# Serine acetyltransferase and a nanobody: reading an interface one mutation at a time

An isoleucine on a strand of the target lies beneath four side chains of the starting binder: a methionine, a tryptophan, a phenylalanine and a leucine. Around this greasy patch the surface turns polar, with arginines, aspartates and a glutamine within reach. A good binder has to satisfy both.

The target is serine acetyltransferase, possibly one domain of it; the enzyme helps bacteria and plants make cysteine from serine. The binder is a nanobody, and both chains are numbered sequentially, so its numbers differ from standard antibody schemes.

Target sequence: MDIPTSTRIDGNPIVHHPVGLVISDNAHIENNVQLRQNTTIGVRRSGGPAPRLREGADIGANVVILGGVTVGERATIGAGSVVLIDIPPGAIAVGNPARIVRKDQ

Starting binder sequence: DVQLQESGGGLVQAGGSLRLSCAASGSVDDFQMMGWWRQAPGKEREFVARIPSSGRIYLADSVKGRFTISIDSAENTLALQMNRLKPEDTAVYYCFALFVGEYWGQGTQVTVSS

Structure prediction before any mutation:
């Protein structure tokens, strides 16, 4: 697990299996975000913006989240997904590249 | 390949209760999340409730205090207990599971008469 000291983590992230978890120093992980193994939360290129994971987001195993995207409150990212877009609150996203399941209303 | 089958739907008078079940071909404890969505005639499918393998249960505001979602690991089922049913709860109820990809059941009809 590689989480730089400058990474902002609000309160109690839930880390199920920290093997292969890599988080950029500029990322912001809000309270109650769930993280799993083999997941990368980072920039697309050196010096670029990093992701923000809003409260209660549920990140599956083997997920890649890159760039200045926001994963909304209580959103769910299915295992194996590559997230390159903003994910609305409560939405479910899956796939590579990730797409929103249209059941978030 | 995950297969989901709903049961327990039917006709009930307003104020009544129903319990929906969803049988899964895989272990219910292995899914990242399971839940229930519903679709009324002429409307889009809408969220009802979800239960992740860990973390918070979420319910739609319209059903809070009336519906309860649970997993029964021994029977390998997802359940939705629906109490104080209203005519506006009339819909086809779909079981949903998230594993590697999304999986949906075929739906079970719930009809609430006034």
């Amino acid at each position: 697990m590689d989480i730089p000291t400058s990474t902002r983590i609000d309160g109690n992230p839930i880390v199920h299996h920290p093997v292969g978890l890599v988080i950029s120093d500029n990322a912001h992980i809000e309270n109650n975000v769930q993280l799993r193994q083999n997941t990368t939360i980072g920039v697309r290129r050196s010096g670029g913006p990093a992701p923000r994971l809003r409260e209660g987001a549920d990140i599956g195993a083997n997920v890649v989240i890159l760039g200045g995207v926001t994963v909304g409150e209580r959103a769910t990212i299915g295992a194996g997904s590559v997230v390159l877009i903003d994910i609305p609150p409560g939405a479910i996203a899956v796939g590579n590249p990730a797409r929103i399941v249209r059941k978030d209303q | 390949d995950v297969q989901l089958q709903e049961s327990g739907g039917g006709l009930v008078q307003a104020g009544g209760s129903l319990r929906l079940s969803c049988a899964a071909s895989g272990s219910v404890d292995d899914f990242q999340m399971m839940g229930w969505w519903r679709q009324a005639p002429g409307k889009e499918r809408e969220f009802v409730a979800r239960i992740p393998s860990s973390g918070r249960i979420y319910l739609a505001d319209s059903v809070k205090g009336r519906f309860t979602i649970s997993i029964d690991s021994a029977e390998n089922t997802l359940a939705l207990q629906m109490n104080r049913l209203k005519p506006e709860d009339t819909a086809v109820y779909y079981c949903f599971a998230l594993f590697v990809g999304e999986y949906w059941g075929q739906g079970t009809q719930v009809t609430v008469s006034s």

The isoleucine is I92, touched by the binder's M33, W37, F96 and L98. The binder's CDR2 loop, which includes R50 to Y58, lies near the target's R36, D58 and R74. Everything here, complexes and binding outcomes alike, is computed from predicted structures; nothing has been measured.

## 1. S53E

Imagine a mutant that differs from the starting binder only by S53E. In CDR2, S53 only just reaches the target's R36. How would the mutant's affinity for the target compare?

Predicted affinity is comparable, roughly unchanged, so the starting binder remains the best design so far. E53 forms a salt bridge with the target's R36, while the binder's S54 loses its hydrogen bond to the target's Q34. The opposite charges suit each other, but the new pair seems to add little overall.

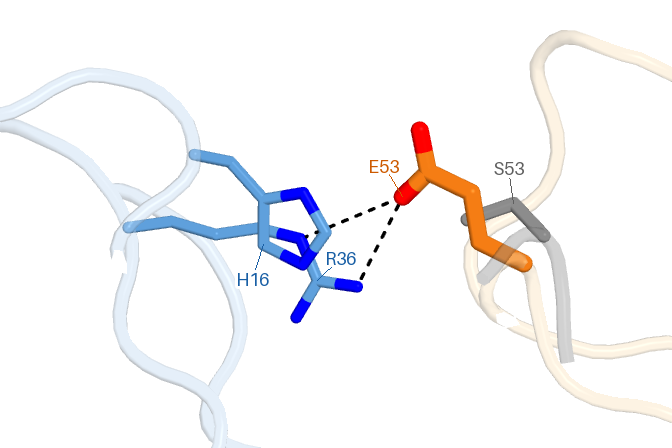
Close-up of S53E with the target's H16 and R36; the old side chain is gray, the new one orange and the target's residues blue. Dashes in these pictures mark polar contacts in a single prediction; the description keeps to bonds found in a majority of the models.

## 2. Y58R

Y58, late in CDR2, rests against the target's R74. If Y58R were the only difference from the best design so far, would binding remain the same?

Yes, it is predicted to stay about the same, and Y58 is kept. R58 gains a salt bridge with the target's D104 and lies against it, but also brings a positive charge close to R74. Attraction to one neighbour and repulsion from the other may roughly cancel.

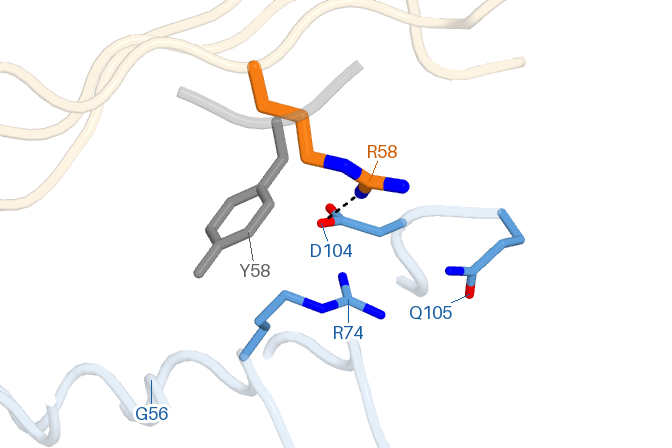
Close-up of Y58R with the target's G56, R74, D104 and Q105.

## 3. F99L

In CDR3, F99 has only a marginal contact with the target's A79. What verdict would you give F99L for binding the target?

Neutral: predicted binding is flat, and F99 stays. L99 gains a hydrogen bond with A79, running backbone to backbone. Since the side chain takes no part in that bond, and the original made little contact, it is plausible that the swap matters little.

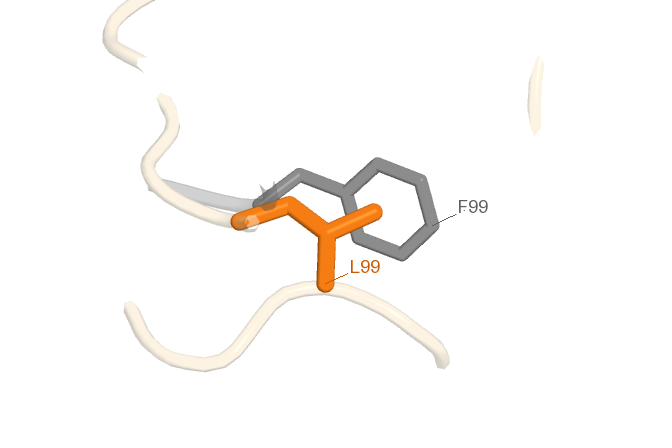
Close-up of F99L, with no target residue close enough to be drawn.

## 4. P52K

P52, in CDR2, makes slight contact with the target's D58. Suppose P52K is the only change to the best design so far. Would affinity be higher, lower or comparable?

Lower affinity is predicted, so P52 is retained. An acidic neighbour might seem to invite a lysine, yet the model places K52 too uncertainly for any contact to be trusted. The contacts therefore don't explain the loss; opposite charge alone is evidently not enough here in the prediction.

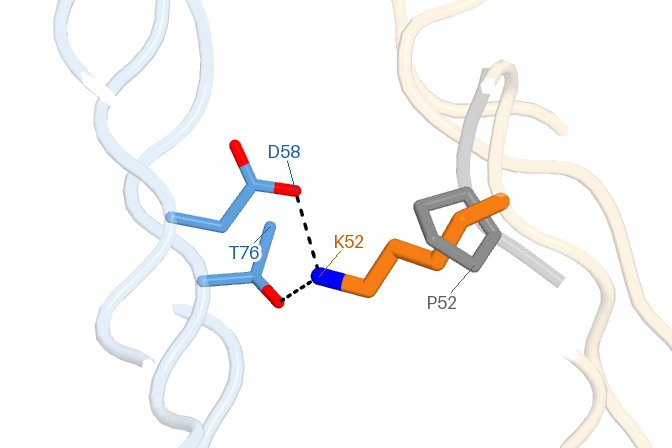
Close-up of P52K with the target's D58 and T76.

## 5. S54G

S54, at the tip of CDR2, hydrogen-bonds through its side chain to the target's H16 and Q34, and through its backbone to Q34. If S54G were the only mutation, would binding remain the same?

Yes, roughly the same by prediction, and S54 stays in the best design so far. G54 keeps only faint contact with H16 and Q34, but the neighbouring S53 now hydrogen-bonds to the target's R36. That replacement may compensate for what glycine, lacking a polar side chain, gives up.

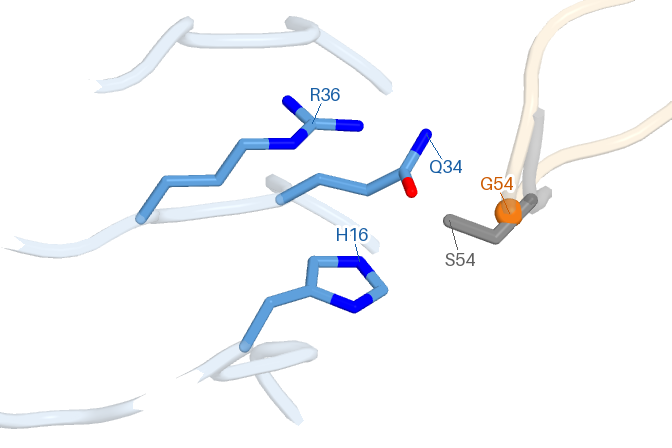
Close-up of S54G with the target's H16, Q34 and R36.

## 6. S53M

Return to S53, which just reaches the target's R36 in the best design so far. What verdict would you give S53M?

Neutral; predicted binding is flat, and the serine remains. M53 has no lasting contact with the target. Because S53 contributed little to begin with, there was probably little to lose.

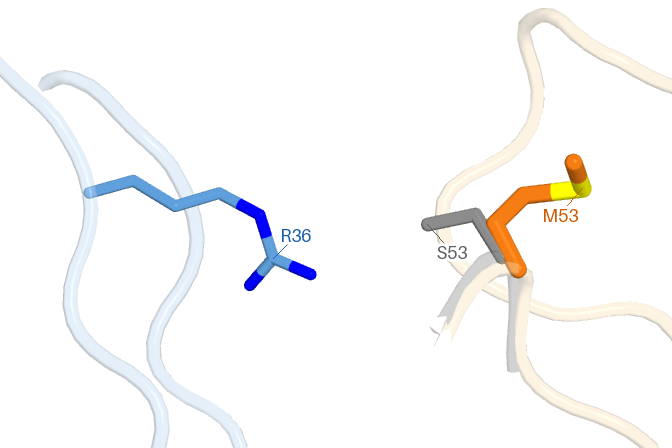
Close-up of S53M with the target's R36.

## 7. L98Y

In CDR3, L98 sits against the target's G78 and I92. Imagine a mutant carrying only L98Y. How would its affinity compare with that of the best design so far?

Lower affinity is predicted, and L98 is kept. No dependable placement emerges for Y98, so its new contacts can't be read. One inference is that the larger, more polar tyrosine suits this greasy spot less well than leucine.

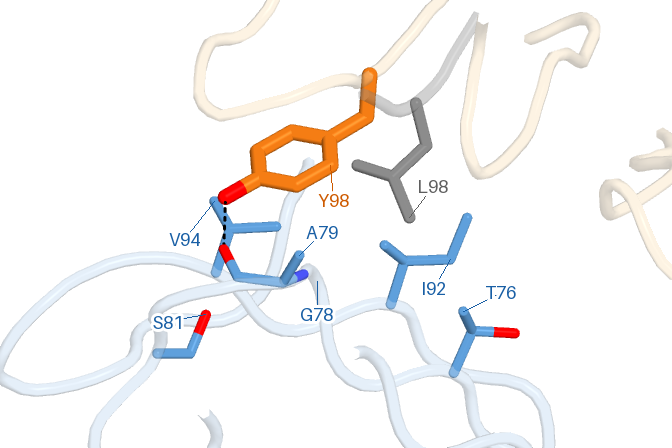
Close-up of L98Y with the target's T76, G78, A79, S81, I92 and V94.

## 8. Q32G and E102L

This mutant carries two mutations. In CDR1, the side chain of Q32 hydrogen-bonds to the target's D58 and to the backbone of I77 and A79; in CDR3, E102 lies against the target's V101. If Q32G and E102L were the only differences, would binding hold?

No, it is predicted to decrease greatly, and both original residues stay. Neither G32 nor L102 is placed reliably. Glycine cannot replace the side-chain hydrogen bonds of Q32, which may be part of the reason, but the mutations came together and the loss can't be divided between them.

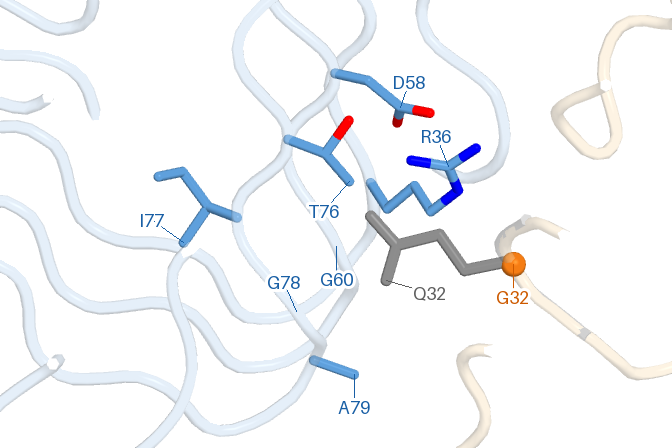
Close-up of Q32G, laid onto the earlier design's pose, with the target's R36, D58, G60, T76, I77, G78 and A79.

## 9. R56L

R56, in CDR2, makes only fleeting contact with the target's N32 and E55. What verdict would you give R56L for binding?

Neutral, with predicted binding flat; R56 remains. L56 has no steady contact with the target. The arginine had little hold on the surface in this design, so losing its charge probably costs little.

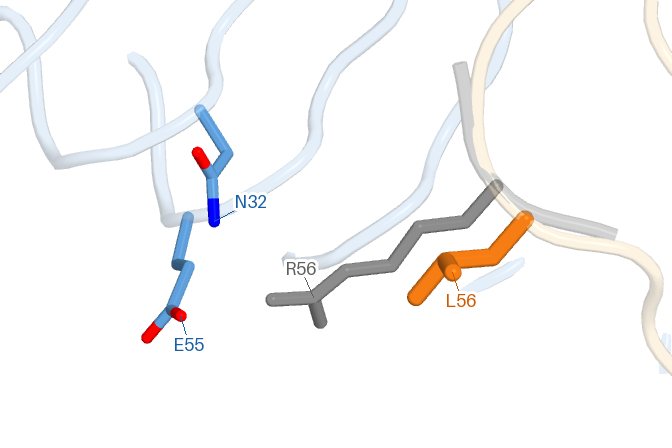
Close-up of R56L with the target's N32 and E55.

## 10. P52Y and Y58E

Here two CDR2 positions change at once. P52 just reaches the target's D58, and Y58 rests against R74. How would a mutant with both P52Y and Y58E compare with the best design so far?

Higher affinity is predicted, and both mutations are carried forward. Y52 now lies against D58 and T76 and hydrogen-bonds to T76, while E58 makes only light contact with R74. Elsewhere, the binder's Q32 gains a hydrogen bond to the backbone of D58, S53 gains one to R36, and R56 gains one to the backbone of G56; S54 loses its bond to Q34. The aromatic, polar Y52 is a likely contributor, but this pair alone can't show which mutation matters.

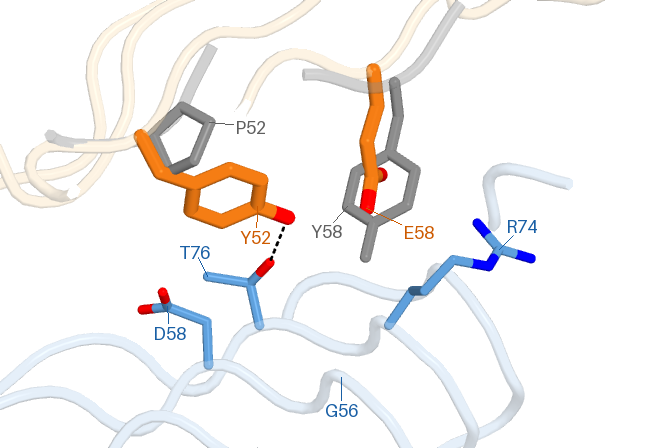
Close-up of P52Y and Y58E with the target's G56, D58, R74 and T76.

## 11. R50S

In the best design so far, R50 at the start of CDR2 forms a salt bridge with the target's D104 and hydrogen bonds to the backbone of R74 and G90. Its positive charge also lies close to that of R74. If R50S were the only difference, would binding remain the same?

No, it is predicted to increase, and R50S is carried forward. S50 has only slight contact with the target's Q105, while the binder's R56 gains a hydrogen bond to the backbone of R74. A small, uncharged residue may help by relieving the crowding of positive charge, even at the cost of a salt bridge.

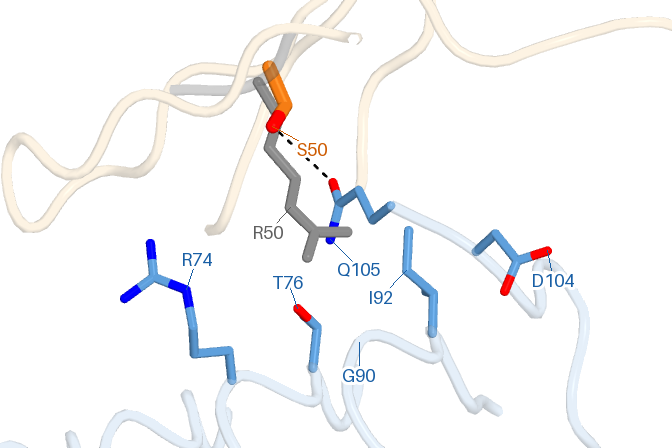
Close-up of R50S with the target's R74, T76, G90, I92, D104 and Q105.

## 12. Y52S and F96I

Y52 now lies against the target's D58 and T76 and hydrogen-bonds to T76 and Q105. F96, in CDR3, sits against I92. What verdict would you give Y52S and F96I together?

Unfavourable; predicted binding goes down sharply, and neither mutation is kept. S52 is left with faint contact to D58, and I96 has none that lasts. The binder's Q32 loses its bond to D58 and R56 its bond to the backbone of R74. New contacts from R45 to Q105, and from E102 to the target's R99, don't make up for this. Losing two aromatic side chains is a reasonable suspect, though their shares can't be separated here.

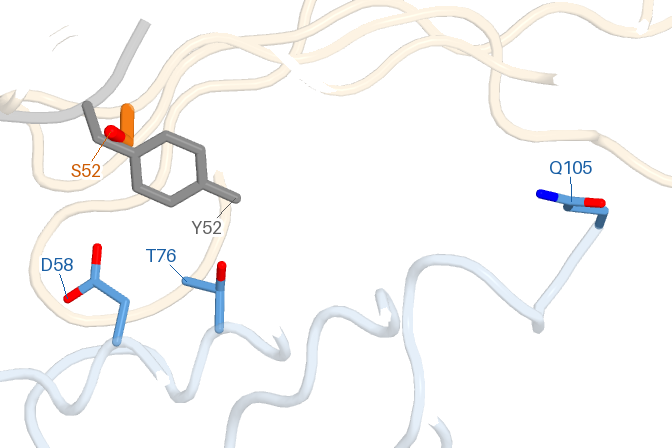
Close-up of Y52S with the target's D58, T76 and Q105.

## 13. M33Y

M33, in CDR1, rests against the target's I92. Picture the best design so far with M33Y as its only mutation. How would its affinity compare?

Much lower affinity is predicted, so M33 stays. The model gives Y33 no trustworthy position, and the contacts can't say why. Tyrosine is bulkier and more polar than methionine, which may suit this greasy contact poorly.

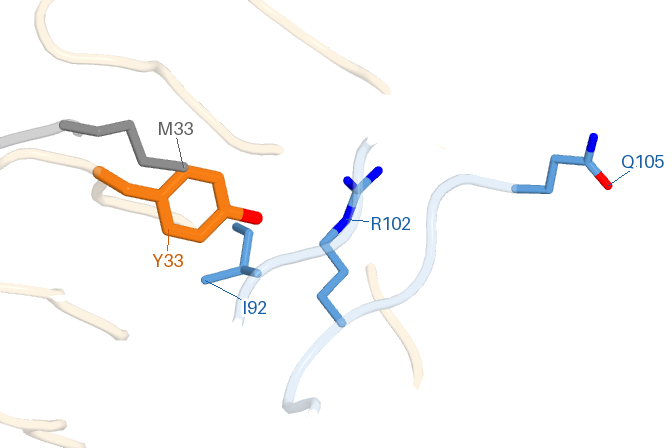
Close-up of M33Y with the target's I92, R102 and Q105.

## 14. F96Y

F96 sits against the target's I92. If F96Y were the only difference from the best design so far, would binding remain the same?

No, it is predicted to increase, and F96Y is carried forward. Y96 still lies against I92, and the binder's E102 gains a salt bridge with the target's R102. Tyrosine keeps the aromatic ring, which fits the retained contact; why binding should improve is less clear, since Y96 makes no new contact of its own.

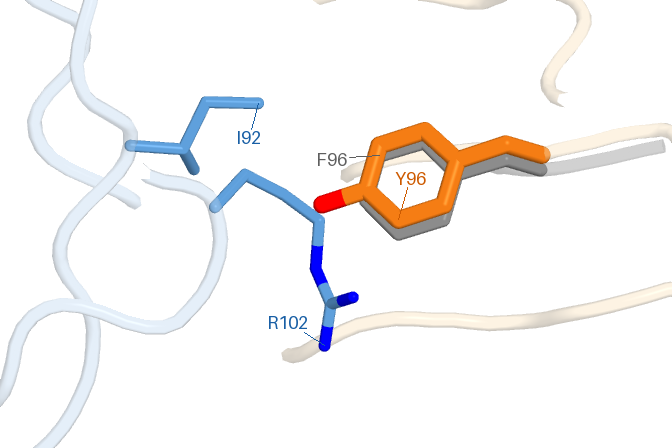
Close-up of F96Y with the target's I92 and R102.

## 15. Y52A

Y52 touches D58 and T76 and hydrogen-bonds to T76 and Q105. What verdict would you give Y52A, made alone?

Unfavourable: a large drop in binding is predicted, and Y52 is kept. A52 barely meets D58. The binder's S50 loses its hydrogen bond to Q105, Y96 comes away from I92, and F47 shifts from Q105 to R102, while E102 pairs with the target's R99. Alanine has neither the ring nor the polar group of tyrosine, so the loss probably reflects both.

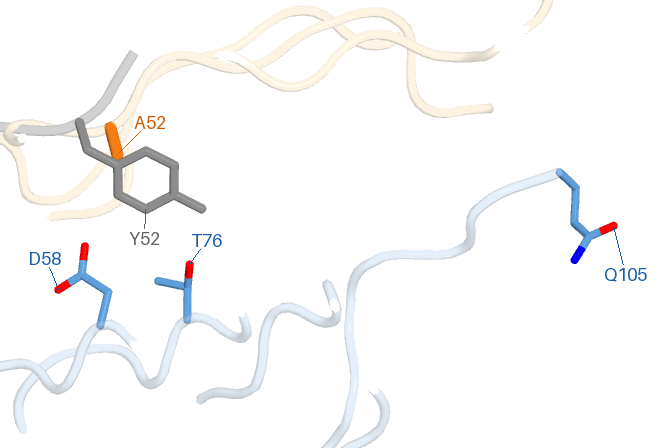
Close-up of Y52A with the target's D58, T76 and Q105.

## 16. S50N

S50 hydrogen-bonds to the target's Q105 in the best design so far. Imagine S50N as the only mutation. Would affinity be higher, lower or comparable?

Much lower affinity is predicted, and S50 remains. N50 keeps the hydrogen bond to Q105, and F99 gains a backbone-to-backbone bond with A79, but the binder's W37 loses its contact with I92. Asparagine's larger size may be the problem; the contacts alone don't account for so large a fall.

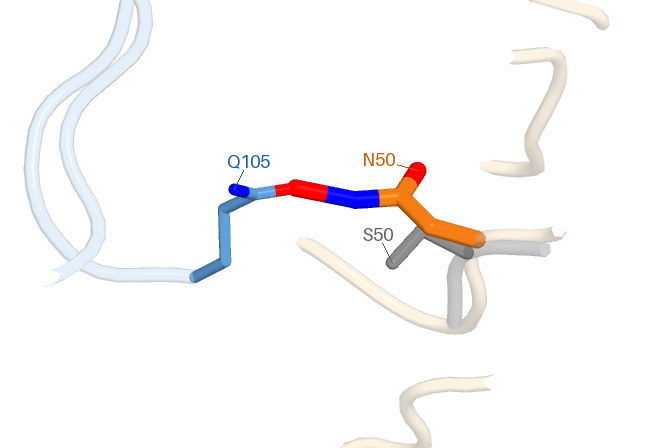
Close-up of S50N with the target's Q105.

## 17. E58Y

E58 forms a salt bridge with the target's R74. If E58Y were the only difference from the best design so far, would binding remain the same?

Yes, predicted binding is about the same, and E58 stays. Y58 lies against R74 and Q105. W37 and the backbone of F47 gain hydrogen bonds to D104, and Y52 also meets Q105, but R56 loses its contacts with R74. Glutamate offers opposite charge and tyrosine a broad surface, so either may suit this arginine.

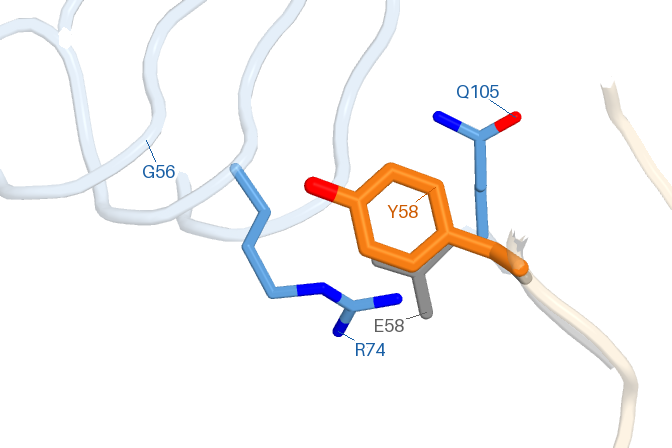
Close-up of E58Y with the target's G56, R74 and Q105.

## The final design

The overall best design carries R50S, P52Y, Y58E and F96Y, and is predicted to bind far better than the starting binder.

Final binder sequence: DVQLQESGGGLVQAGGSLRLSCAASGSVDDFQMMGWWRQAPGKEREFVASIYSSGRIELADSVKGRFTISIDSAENTLALQMNRLKPEDTAVYYCYALFVGEYWGQGTQVTVSS

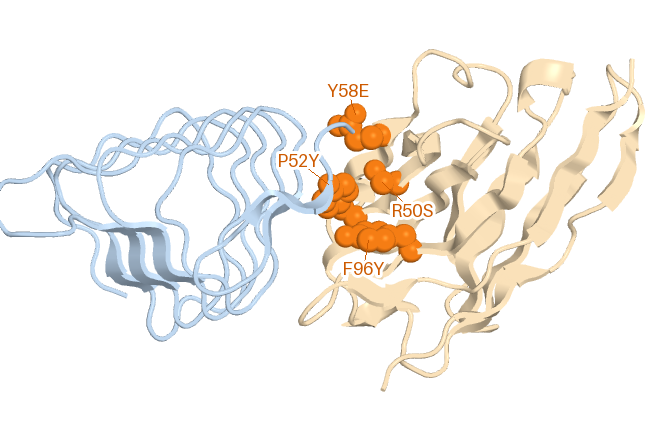
The whole final complex, with the target pale blue, the binder pale orange and the side chains that differ from the start as orange spheres.

## What this target wants from a binder

The predictions favor a greasy core over the target's I92. M33 and L98 do best as they are, since tyrosine is predicted to hurt at either place. Position 96 favors an aromatic residue, with tyrosine ahead of phenylalanine; isoleucine was tried only alongside the loss of Y52, so its own cost is unknown.

The clearest polar anchor is Y52, which reaches D58, T76 and Q105. Alanine alone is predicted to cost a great deal there, and lysine did worse than the original proline. Position 50 favors a small, neutral serine over both arginine and asparagine. Keeping Q32 and E102 looks prudent, though they were only tested together.

Position 58, facing R74, is tolerant: tyrosine and arginine were about even early on, as were glutamate and tyrosine later. That makes Y52 the likelier source of the gain when both positions changed, though not a proven one. Positions 53, 54 and 99 also appear forgiving, as does 56, although R56 was tested before it gained its contacts with R74.

What to avoid, on these predictions, is bulk at position 50, tyrosine at 33 or 98, and a small side chain at 52. A new salt bridge or a preserved hydrogen bond is no guarantee of better binding; the fit of the surrounding interface matters too.